Researcher: The binder covers a largely helical surface of the target, where aromatic and aliphatic side chains lie between charged ones. The target is a rubrerythrin diiron-binding domain-containing protein from Bacillaceae.

Its sequence is: MDVLTQVELHQLEELLRSEHAAAAKFRMYADYSSDQGVKKLCEQLADRHREHFIALMRQLPKSDTRIQ

The starting minibinder is: SRGARVRALIEELAEVLRERAEADGESEISAEEILEIFLDVYGDDEMARIVLERTREEFRRLGLRTIRERADFLEAQLADPNGLFGDDAWDEQ

Backbone model:
Amino acid sequence: MDVLTQVELHQLEELLRSEHAAAAKFRMYADYSSDQGVKKLCEQLADRHREHFIALMRQLPKSDTRIQ
Amino acid sequence: SRGARVRALIEELAEVLRERAEADGESEISAEEILEIFLDVYGDDEMARIVLERTREEFRRLGLRTIRERADFLEAQLADPNGLFGDDAWDEQ
């Protein structure tokens, strides 16, 4: 129950990278966009992906802080 | 699952298109800009890129050019168990 398989751990790490990258890229588009509608939507998506990233971090085994 | 990840991605795109449609539903330029943003944001995720490219091909094939048309289509496909994003469509790989 505390143990993830190697496949499960790699899949979780892949999801973490994806959420972090999406949050960063939507933030970038929010910063660059002059269209206020698009800007607001990108800000909301960046925030959602950051929240997903934080939620996924809680699923990691509590072994060290090397995962960022 | 892979299918759940595909579905979540398309739900996100459909939500953005639907929210934008209230102000700009007839725009073709904004519809394409939103799709390009998603393709760039998700471009390093191979599955997401394949799904978004397939979706772009369907928009082109069916002549769906405006934000409203694309939102309507994605919402219909998400609701259809036999649609593009049905339970089994993406779980084989």

How do they meet?

Modeller: All structures and binding effects here are computed predictions, not laboratory measurements. The binder's first helix lies against target L41, L45 and H49, with salt bridges to D35 and R48. Its second helix covers target A22, K25, F26 and Y29. Each variant changes the binder and is compared with the reference, the best design so far.

Researcher: What do G43E, D45N and D80R do together?

Modeller: The modelled interaction gets stronger, making this the reference. In a binder loop, E43 forms a salt bridge with target K25, which glycine could not, and N45 turns a marginal contact with target S18 into a hydrogen bond. Position 80 makes no steady contact either way. The pose also shifts and binder D40 gains a salt bridge to K25, so no single change gets the credit.

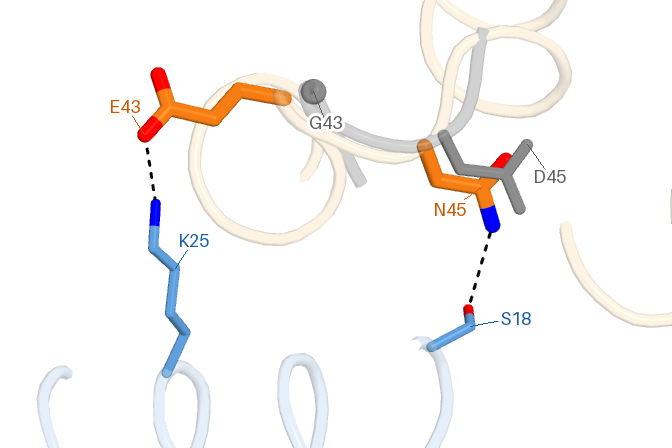
D45N and G43E beside target S18 and K25, with old side chains gray, new ones orange and target residues blue. Only one of the repeated predictions is pictured each time, with dashes for its possible hydrogen bonds; the text follows the consensus of the predictions, so the two can differ.

Researcher: And I37F, in the second helix?

Modeller: It comes out behind in the prediction. Isoleucine rests against target Y29, and phenylalanine reaches F26 too, but binder Y42 loses its contact with F26. The larger ring may be competing with that neighbour for space.

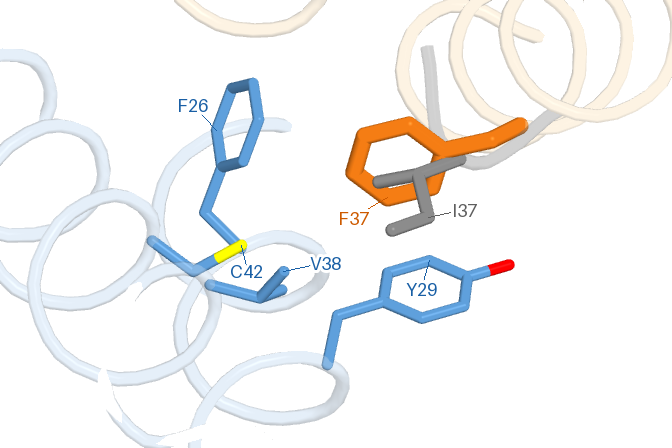
I37F with target F26, Y29, V38 and C42.

Researcher: How about V41A, Y42L and E43K?

Modeller: This variant badly underperforms in silico, and its placement is uncertain. In the reference, binder V41 and Y42 cover target A22 and F26, and E43 pairs with target K25. Shrinking the first two while facing lysine with lysine plausibly costs both burial and charge attraction.

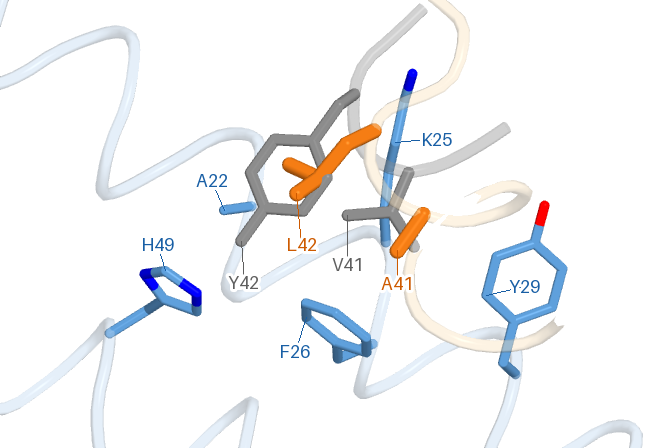
V41A and Y42L with target A22, K25, F26, Y29 and H49.

Researcher: What happens with D40A, Y42Q and N45F?

Modeller: They are predicted to destabilize the complex greatly, leaving no reliable binding geometry. Binder D40 had a salt bridge to target K25 and a hydrogen bond to Y29, which alanine's side chain cannot make. The ring at 42 and the amide that bonded to target S18 also disappear, so several causes are possible.

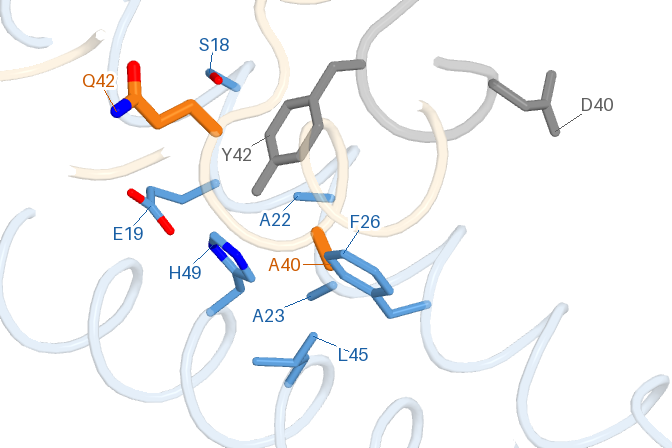
D40A and Y42Q, laid onto the reference pose, with target A22, F26 and H49.

Researcher: Take E15H, S30Q and Y42M.

Modeller: That combination is inferior by the score. Binder Q30 gains a hydrogen bond to target D35, but H15 loses glutamate's salt bridge to target R48. Binder M42 holds none of tyrosine's contacts with target A22, F26 and H49. The losses appear to outweigh the gain.

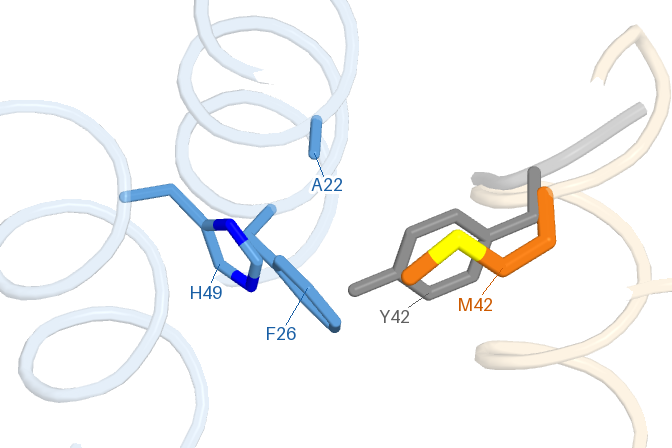
Y42M with target A22, F26 and H49.

Researcher: What does V41I do alone?

Modeller: The modelled interaction gets much weaker. Both side chains touch target A22, K25, F26 and Y29, so the contacts don't explain it. My inference is that this enclosed spot in the second helix has little room for an extra carbon.

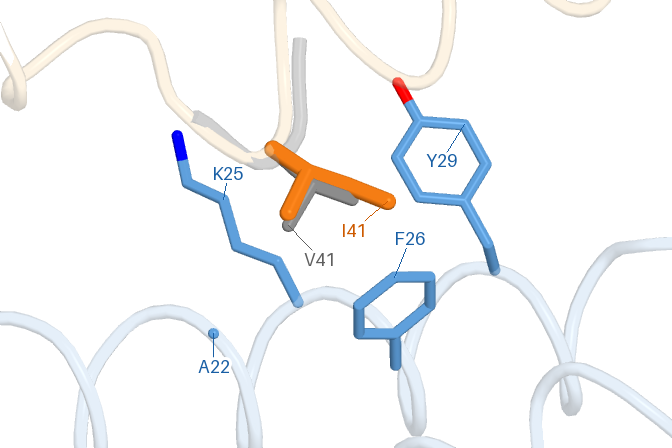
V41I with target A22, K25, F26 and Y29.

Researcher: And S30N, I37V and N45L?

Modeller: They come out far behind in the prediction, without a dependable pose. Binder S30 had no steady contact, valine offers target Y29 less surface than isoleucine, and leucine cannot reproduce asparagine's hydrogen bond to target S18. Their shares cannot be separated.

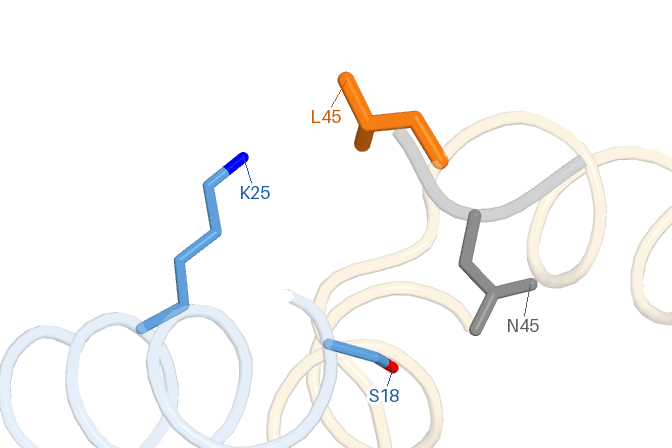
N45L, laid onto the reference pose, with target S18 and K25.

Researcher: How do R5L, R20E and D40E fare?

Modeller: By the score they are far inferior, and where the binder sits is unclear. Binder R5 only grazed target L15, but R20 paired with target D35, which glutamate would probably repel. Binder E40 keeps its charge, though its extra length may spoil the fit to target K25 and Y29.

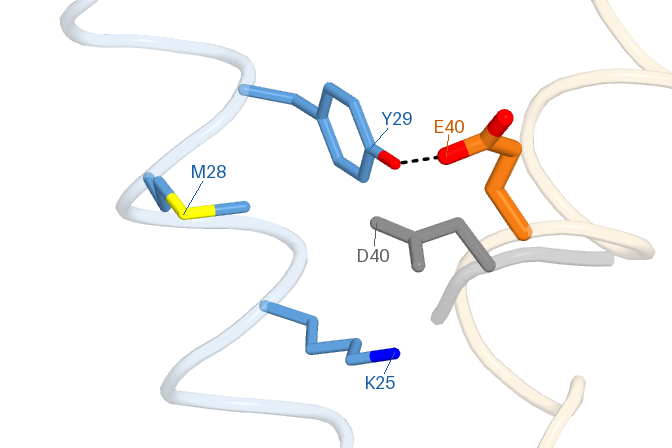
D40E with target K25, M28 and Y29.

Researcher: What about R5E, D40N and E43N?

Modeller: A large destabilization of the complex is predicted, with no trustworthy placement. Besides reversing a peripheral charge at 5, this neutralizes both binder acids that paired with target K25. Asparagine can hydrogen bond but cannot form a salt bridge, which may explain the loss.

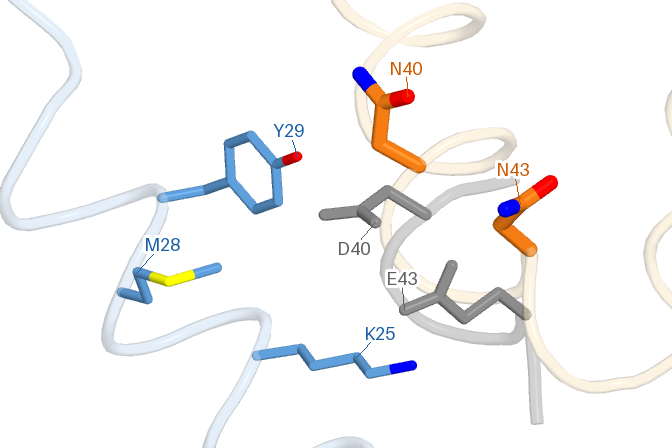
D40N and E43N with target K25, M28 and Y29.

Researcher: What comes of I67V, in the fourth helix?

Modeller: It outperforms the reference in silico and replaces it. Neither side chain steadily touches the target. Elsewhere, binder I37 gains target F26, binder E12 loses it, and binder E33 reaches target V38 while nearing the like charge of D35. Any benefit is presumably indirect, and these mixed shifts don't settle why.

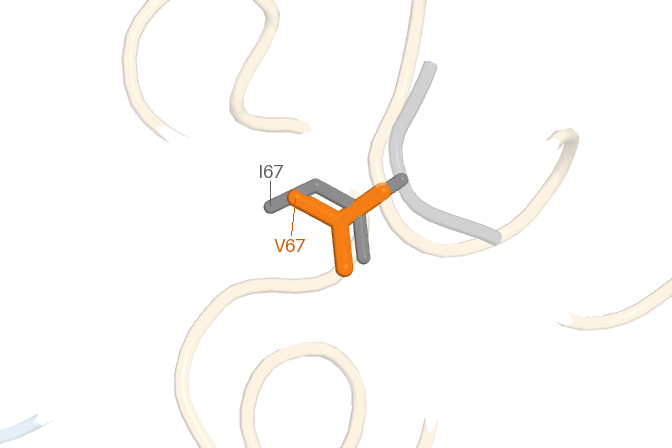
I67V, with no target residue close enough to draw.

Researcher: And E19V, in the first helix?

Modeller: The modelled interaction weakens. Valine touches target L41 just as glutamate does, while binder E33 and I37 lose their new contacts. A hydrophobic neighbour alone seems insufficient reason to put a short, branched side chain here.

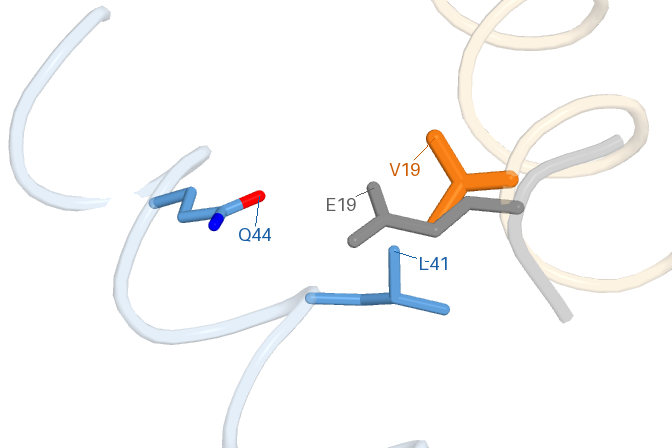
E19V with target L41 and Q44.

Researcher: Consider E19L, S30H and Y42H.

Modeller: The prediction puts them far behind and gives no firm pose. In the reference, binder E19 touches target L41, S30 now hydrogen bonds to target D35, and Y42 meets target F26 and H49. A smaller, more polar ring may suit F26 poorly, but any of the changes could be responsible.

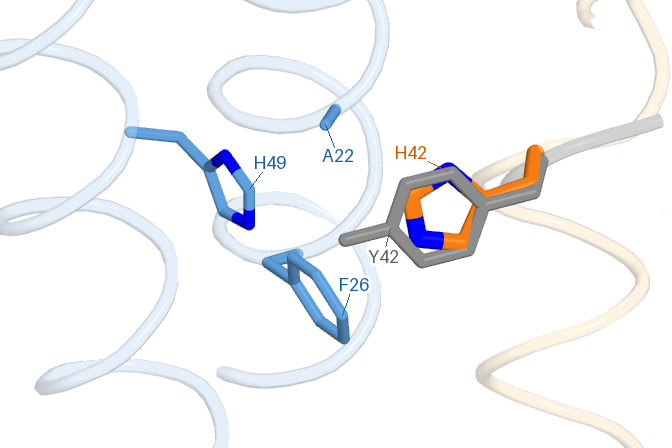
Y42H, laid onto the reference pose, with target A22, F26 and H49.

Researcher: What does E46P do in the third helix?

Modeller: It underperforms in silico. Neither residue holds a target contact, though binder E33 loses target V38. Proline restricts the backbone and might disturb the neighbouring loop, but the contacts offer little explanation.

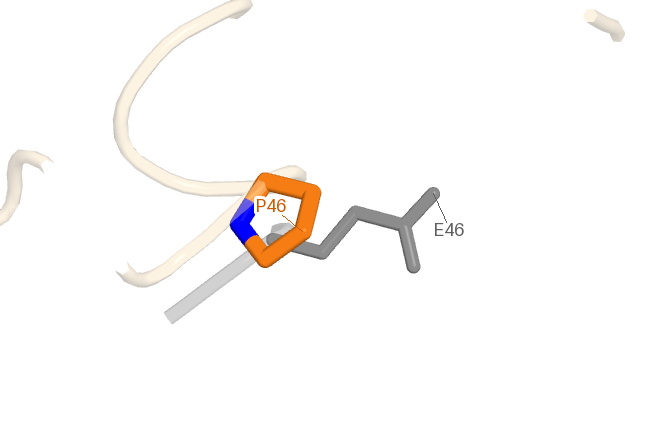
E46P, with no target residue close enough to draw.

Researcher: How about E12D, S30E and F38Y?

Modeller: The modelled interaction is far weaker. The shorter binder D12 trades contacts with target L45 and H49 for a salt bridge to R48. Binder E30 puts negative charge beside target D35, where serine made a hydrogen bond, and binder R20 loses its bridge to D35. Binder Y38 keeps phenylalanine's contacts with target F26 and L45. Repulsion at D35 is one plausible contributor.

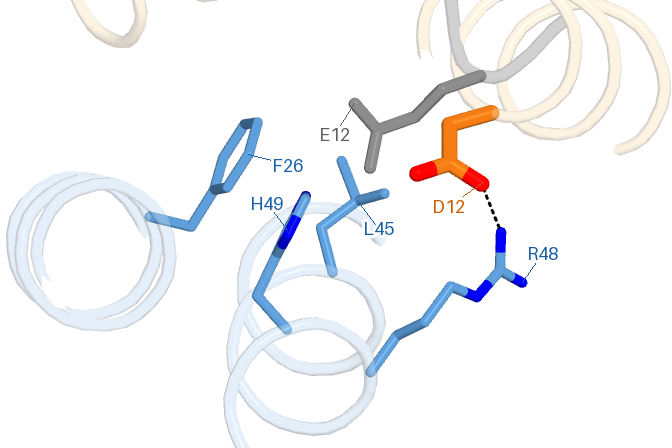
E12D with target F26, L45, R48 and H49.

Researcher: And I37M, Y42F and E43L?

Modeller: They are predicted to stabilize the complex and become the reference. Binder M37 keeps target Y29 and C42 but releases F26. Binder F42 gives up the hydrogen bond to target H49 and lies against A22, F26 and H49. Binder L43 only brushes target K25, losing the salt bridge, and binder E33 leaves target D35. Better nonpolar fit may compensate for the lost bonds, though no change is isolated.

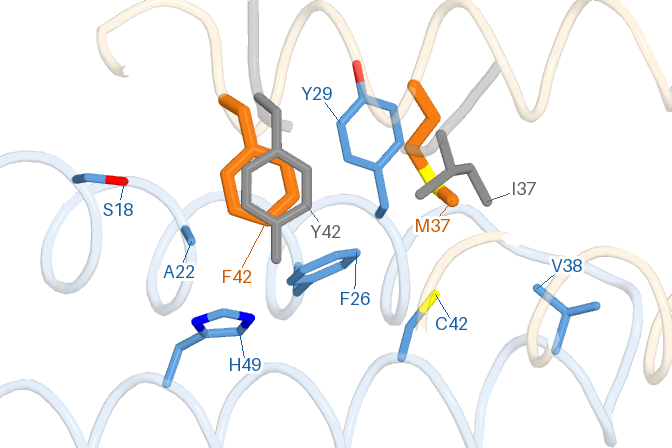
Y42F and I37M with target A22, F26, Y29, C42 and H49.

Researcher: What happens with R20Y?

Modeller: It is markedly inferior by the score, with an unresolved pose. Arginine in the first helix pairs with target D35 and leans on V38. Tyrosine has no positive charge, so the missing salt bridge is a likely cause.

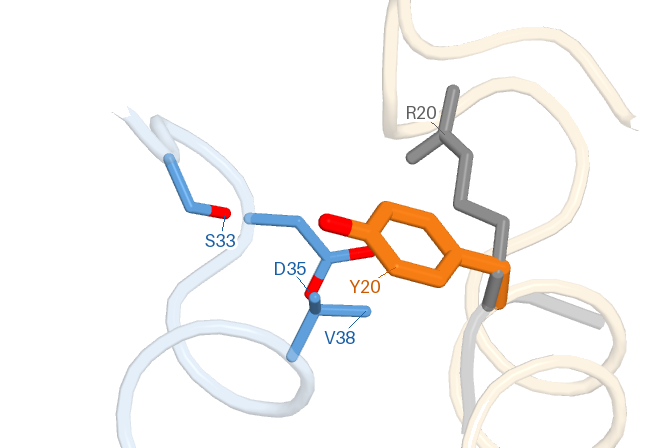
R20Y, laid onto the reference pose, with target S33, D35 and V38.

Researcher: And E11A, R20Y and F42Y together?

Modeller: They come out behind in the prediction, though less so than R20Y alone, for unclear reasons. Position 11 has no steady contact either way. Binder Y20 touches target V38 without bridging to D35. Binder Y42 regains the hydrogen bond to target H49 but loses A22 and F26, and binder M37 and D40 also shed contacts.

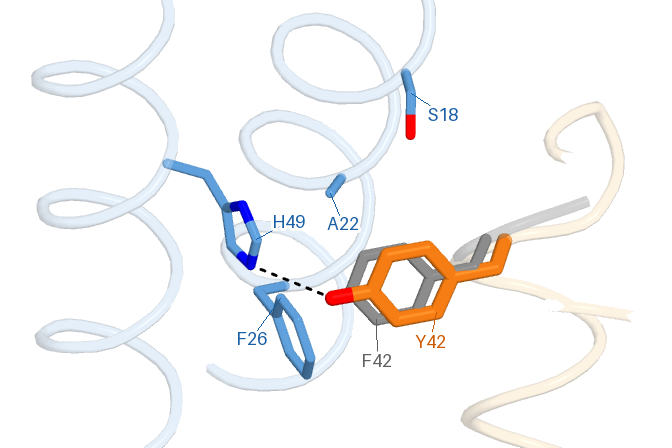
F42Y with target S18, A22, F26 and H49.

Researcher: Which design is best overall?

Modeller: The one carrying I37M, Y42F, G43L, D45N, I67V and D80R. It far outperforms the start in silico, with a confidently predicted interface.

Its sequence is: SRGARVRALIEELAEVLRERAEADGESEISAEEILEMFLDVFLDNEMARIVLERTREEFRRLGLRTVRERADFLEAQLARPNGLFGDDAWDEQ

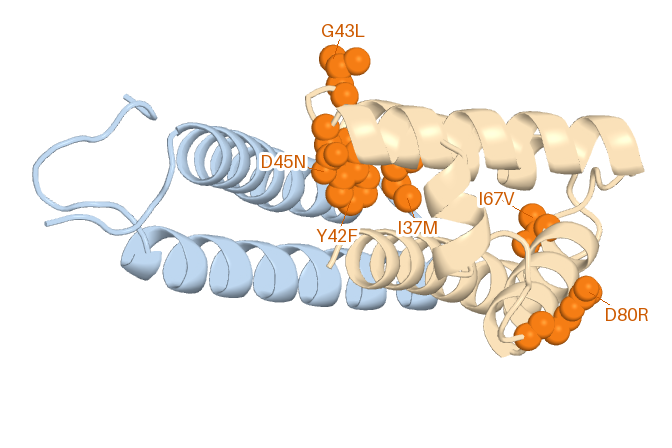
The final complex, with the target pale blue, the binder pale orange and side chains that differ from the start as orange spheres.

Researcher: So what does this target want from a binder?

Modeller: The predictions favor a closely fitted nonpolar centre over target A22, F26 and Y29: valine at binder position 41, phenylalanine at 38 and 42, and methionine at 37. Around it they favor binder R20 opposite target D35, D40 against target K25 and Y29, E12 and E15 near target H49 and R48, and N45 bonding to target S18. Much of that rests on combined changes. The salt bridge from 43 and the hydroxyl at 42 appear dispensable.

The single changes argue against extra bulk at 41, phenylalanine at 37, tyrosine at 20, valine at 19 and proline at 46. Less directly, the predictions disfavor adding acids near target D35, stripping the acids from around target K25, or replacing the six-membered ring at binder position 42.